The starting design was an 80-residue minibinder modelled against a cupin domain-containing protein from a Chloroflexota bacterium, with its second and third helices lying across the target's strands. All structures and outcomes here were computed, and none was checked by experiment.

Target sequence: MVIKRGQHMSGERRPPQGNFTGEAEQRPLHEQPDAVGVRVSFVRFQPGARTHWHSHSGGQVLHVVEGDGLTQSEGGQIEQLAAGDTAVTVPGIRHWHGAASSGPMAHLAVTIGDLSWFDDALPEVP

Starting binder sequence: MKEIKEAMKKGLEPVKKAIEEKDPNVMEKVLEGLIPFAIVLDLRYKAPGSKEGDEYWELFKKYFPKMIELIKQAQELAKQ

On binder helix 2, L31, L34 and I35 covered a largely nonpolar patch that included target V61, V88 and V110, while binder D42 hydrogen-bonded to target H63. Helix 3 ran past target H30, V36 and V38.

## Design 1: K72L

Binder K72, on helix 3, rested against target V36. For the K72L variant, binding was expected to be weaker than the starting design's. No reliable pose emerged, leaving it unclear why leucine served less well beside a nonpolar valine.

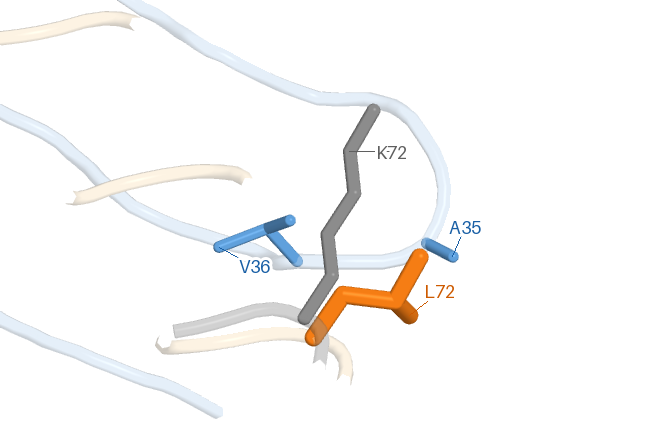
K72L near target A35 and V36, with the old side chain gray, the new one orange and target residues blue. The close-ups each come from a single predicted structure, whose polar contacts are dashed; the description keeps to bonds found in a majority of the models.

## Design 2: L31V

Binder L31, on helix 2, nestled among target G59, Q60, V61, V88 and P91. In the modelled complex, L31V bound less favorably than the working design, still the starting sequence. The variant could not be placed with confidence; valine may have been too short to span this patch.

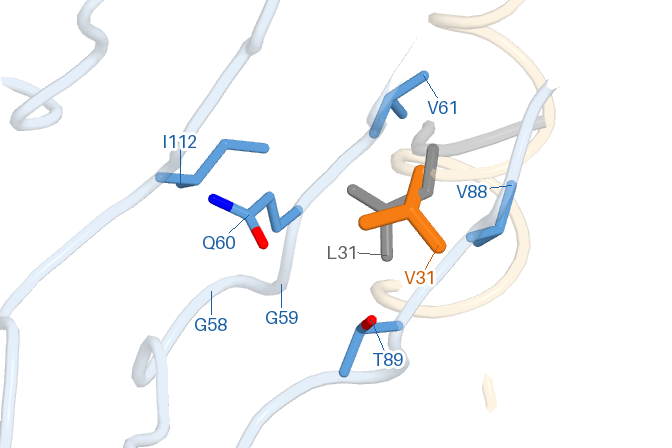
L31V beside target G59, Q60, V61 and V88.

## Design 3: L31M

L31M offered the same target patch a longer, unbranched side chain. Its predicted affinity trailed that of the working design. The pose was again uncertain, but the result suggested that leucine's shape mattered as well as its hydrophobicity.

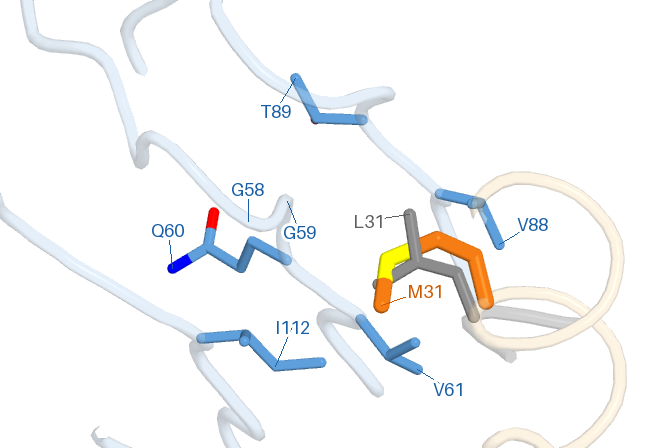
L31M beside target G59, Q60, V61 and V88.

## Design 4: K51E

K51E reversed the charge of a helix 3 residue that had no lasting contact with the target. The replacement was predicted to make the binder more potent than the working design, and it was carried forward. E51 also lacked a steady partner, so direct contacts did not explain the gain.

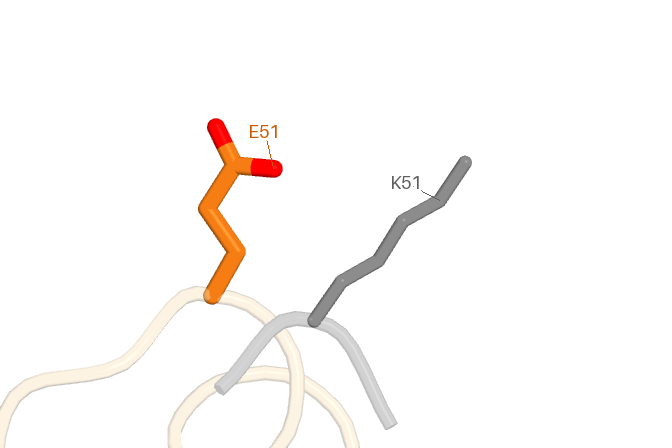
K51E, with no target residue close enough to be drawn.

## Design 5: K46F

In the working design, binder K46 on helix 2 lay against target H8 and M9 and hydrogen-bonded to the H8 backbone. With K46F, binding was expected to be weaker. No dependable pose was found, though phenylalanine's inability to donate that hydrogen bond was a plausible cause.

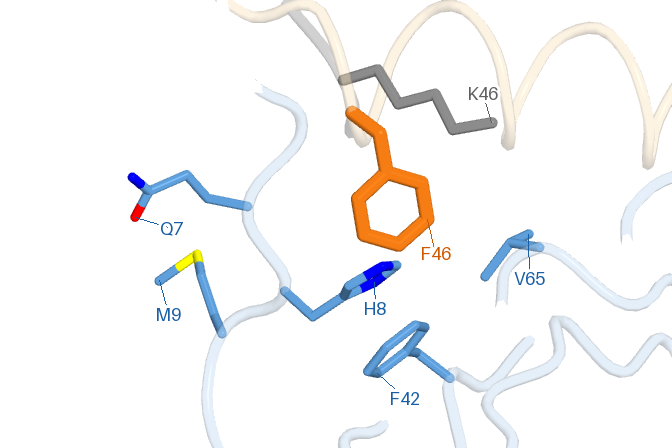
K46F near target H8, M9, F42 and V65.

## Design 6: A38E/K46E

On helix 2, binder A38 grazed target V61, H63 and L108, while binder K46 met target H8 and M9. In simulation, A38E/K46E bound far less favorably than the working design. Its placement was unresolved. Burying a charge at position 38 and losing the lysine's hydrogen bond could both have hurt, but their effects could not be separated.

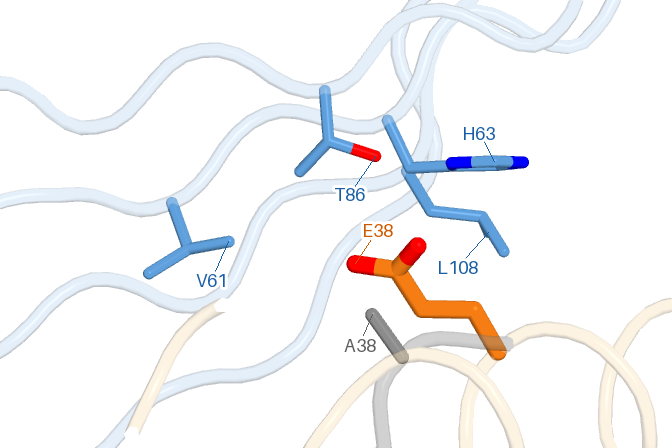
A38E among target V61, H63, T86 and L108.

## Design 7: R44V

Binder R44, on helix 2, had started near the similarly charged target R5, although it held no steady contact in the working design. The predicted affinity conferred by R44V far exceeded that of the working design, and the replacement joined K51E.

V44 only brushed target R5, but binder D54 now formed a salt bridge with that arginine, and binder L41 settled against target L108. Removing a positive charge probably eased repulsion and let other residues engage.

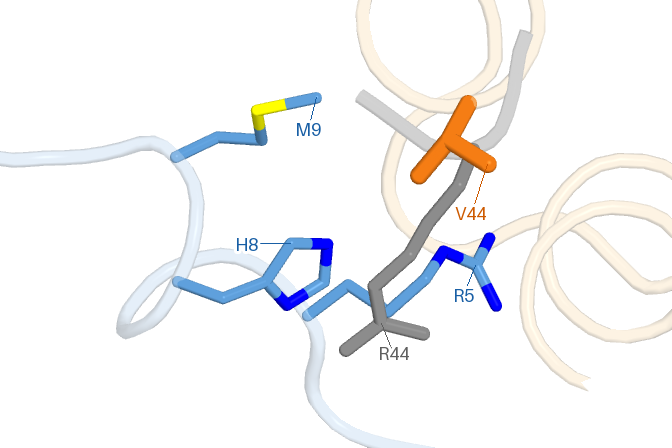
R44V near target R5, H8 and M9.

## Design 8: Q75I

Binder Q75, on helix 3, leaned on target V36 and hydrogen-bonded to its backbone. Q75I was predicted to leave the binder less potent than the working design. Isoleucine still touched V36, but its side chain could not make the hydrogen bond, which likely accounted for the loss.

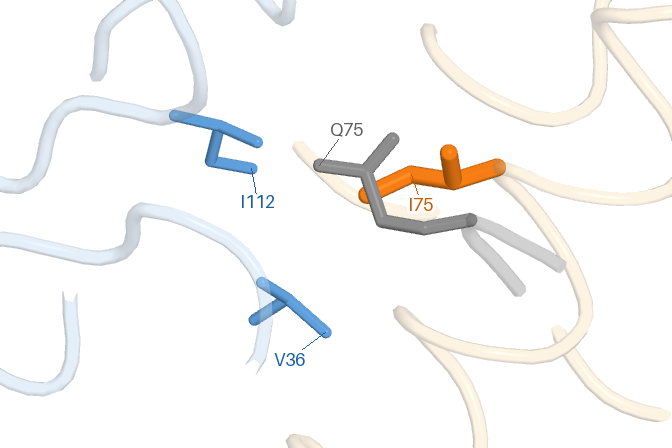
Q75I beside target V36 and I112.

## Design 9: L31K/L41H

Two helix 2 leucines were replaced: L31, in the patch around target V61 and V88, and L41, against target L108. For L31K/L41H, expected binding was far weaker than the working design's. Modelling gave no trustworthy arrangement. Both replacements brought polar groups to largely nonpolar contacts, and either could have been costly.

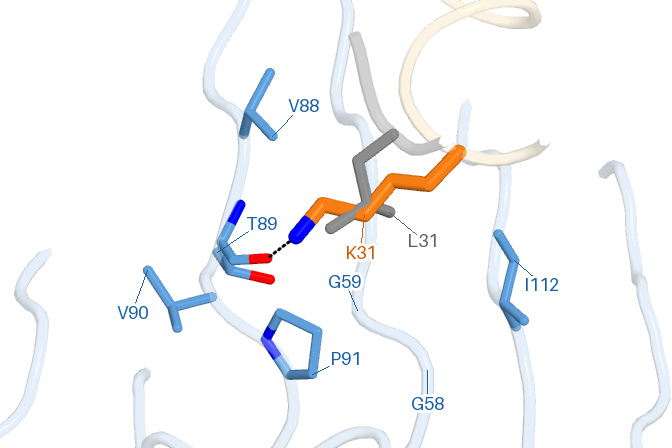
L31K near target G59, V88, V90 and P91.

## Design 10: L31K/D42M

Here L31K was paired with replacement of binder D42, which hydrogen-bonded to target H63 and touched target V65. The modelled variant bound far less favorably than the working design. It too lacked a convincing pose. Suspicion fell on the lysine shared with the previous design, although methionine also gave up aspartate's hydrogen-bonding carboxylate.

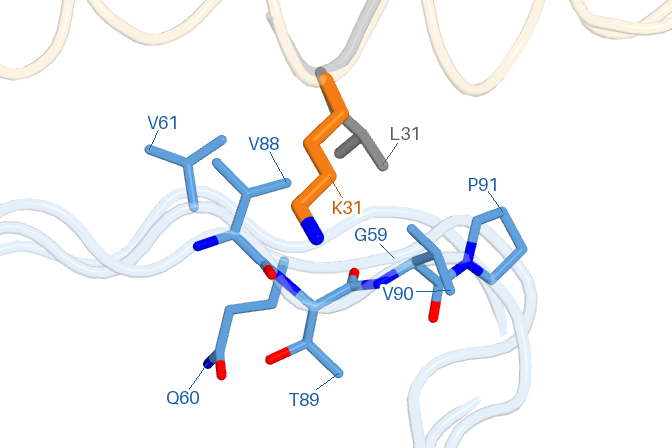
L31K laid onto the earlier design's pose, near target Q60, V61, V88 and P91.

## Design 11: A38L/I68T

Binder A38 now sat against target H63, and binder I68, on helix 3, against target V38. The computed affinity of A38L/I68T exceeded that of the working design, and both replacements were kept.

L38 reached target V61, H63, L108, A109 and V110, while T68 met target Q32. Elsewhere, binder W57 picked up target K4, and binder I35 lost target V88. Leucine plausibly filled space that alanine had left empty, but neither replacement was tested alone.

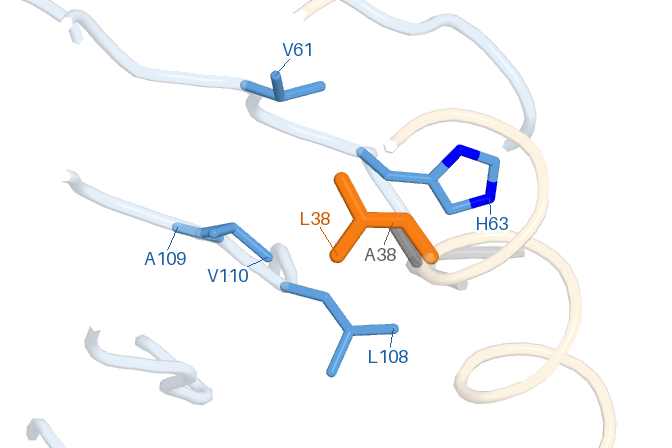
A38L among target V61, H63, L108, A109 and V110.

## Design 12: L38V/K66E

This design shortened binder L38, which bridged the target strands carrying H63 and L108, and reversed the charge of binder K66, which had no steady partner. In simulation, L38V/K66E bound about as favorably as the working design, which stayed unchanged.

Valine kept target V61, H63 and L108 but not A109 or V110. Binder I35 and W57 lost their contacts, and binder Y45 lost a hydrogen bond to target R44. Leucine's extra reach seemed dispensable, unless K66E compensated.

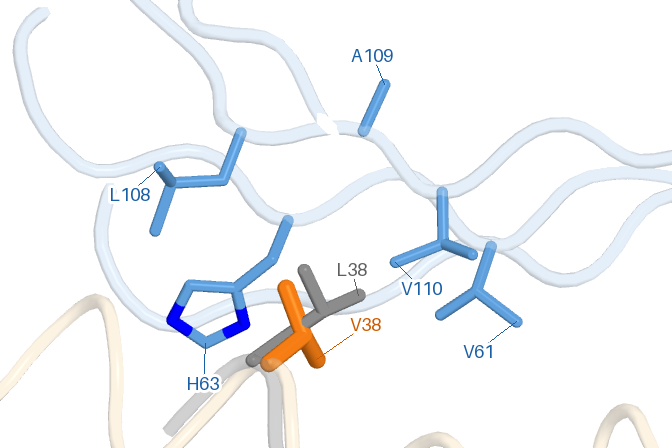
L38V among target V61, H63, L108, A109 and V110.

## Design 13: M27W/D54E

Binder M27, on helix 2, touched target G58 and I112, while binder D54 no longer held a steady contact. M27W/D54E was predicted to leave the binder about as potent as the working design, and it was not adopted.

W27 hydrogen-bonded to the target G58 backbone and lay against P91 and I112, while binder E54 remained unengaged. Binder T68 gained target V38, but binder E28, L31 and W57 lost target V90, Q60 and K4, respectively. Gains and losses may have cancelled.

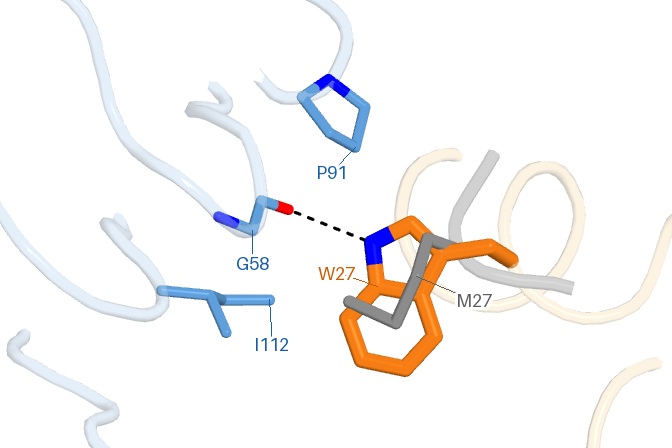
M27W beside target G58, P91 and I112.

## Design 14: D42H/T68R

Binder D42 engaged target H63 and V65, and binder T68 rested on target Q32. For D42H/T68R, binding was expected to be on par with that of the working design, which was retained.

H42 preserved aspartate's contacts, including the hydrogen bond, which probably explained why it was tolerated. R68 hydrogen-bonded to target Q32 and the V38 backbone, while binder W57 lost target K4. The new bonds may only have repaid the cost of ordering and desolvating a long, charged side chain.

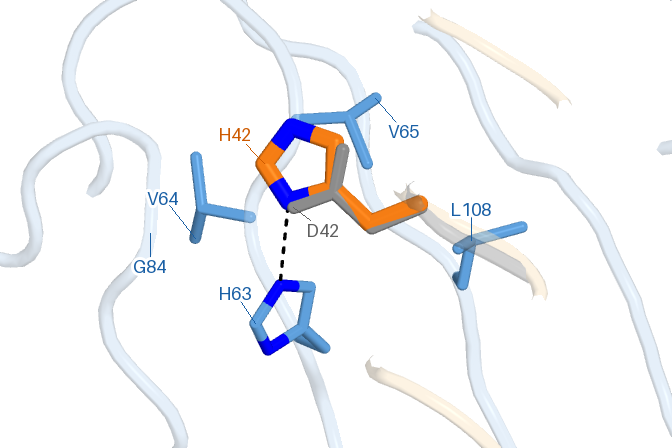
D42H near target H63, V65 and L108.

## Design 15: L31Y/T68M

Binder L31 lay against target G59, Q60, V61 and V88, and binder T68 against target Q32. In the modelled complex, L31Y/T68M bound less favorably than the working design.

Y31 kept most of leucine's partners and hydrogen-bonded to the target G58 backbone, while M68 spread over target H30, Q32 and V38. However, binder M27 and E28 lost their hold on target G58, I112 and V90. The bulky ring may have displaced that part of helix 2, though T68M could also have contributed.

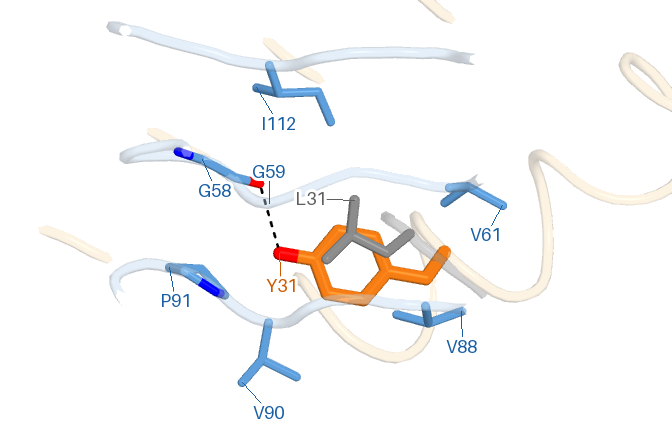
L31Y among target G58, G59, V61, V88 and P91.

## Design 16: I35H

Binder I35, on helix 2, touched target T86. The predicted affinity with I35H roughly equalled that of the working design, and isoleucine stayed. Histidine kept the contact and added a hydrogen bond to T86, while binder W57 lost target K4. Threonine, with both a methyl and a hydroxyl, apparently suited either neighbor.

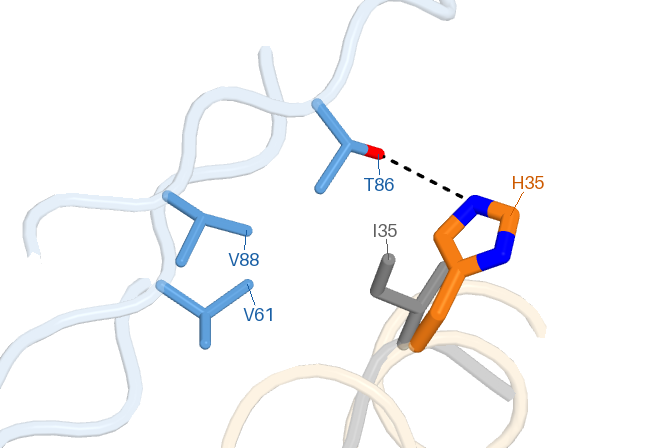
I35H near target V61, T86 and V88.

## The final design and the target's preferences

The best design overall was design 11, carrying A38L/R44V/K51E/I68T. It was predicted to bind far better than the start, with a confidently modelled interface.

Final binder sequence: MKEIKEAMKKGLEPVKKAIEEKDPNVMEKVLEGLIPFLIVLDLVYKAPGSEEGDEYWELFKKYFPKMTELIKQAQELAKQ

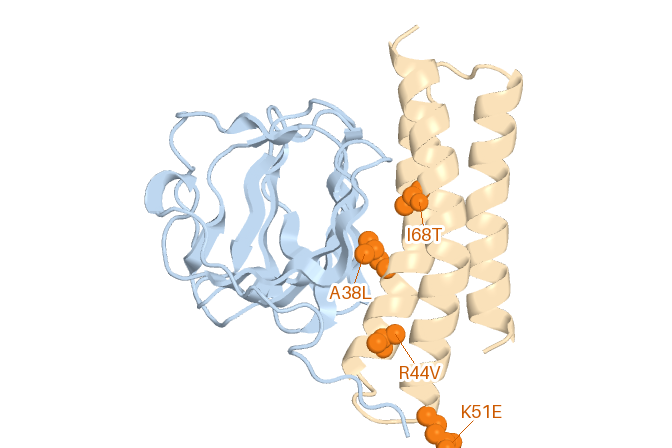
The final complex, with the target pale blue, the binder pale orange and side chains that differ from the start as orange spheres.

The predictions favored a nonpolar face on binder helix 2, with L31, L34, L38 and L41 covering target V61, V88, L108 and V110. Position 31 appeared to need leucine, since every variant that replaced it fared worse. Position 38 accepted leucine or valine, each tested alongside another replacement.

Around that core, the favored designs kept hydrogen bonds from binder position 42 (aspartate or histidine) to target H63, and from binder Q75 to the target V36 backbone. Binder Y45, F64 and I71 also lined the interface but were never varied. Positions 27, 35 and 68 tolerated other side chains, though added hydrogen bonds there brought no clear predicted gain.

The predictions also preferred valine to arginine at binder position 44, near target R5, and glutamate to lysine at 51. They argued against nonpolar replacements for binder K46, K72 and Q75 and, from paired replacements only, most strongly against charge in the core at 31 or 38.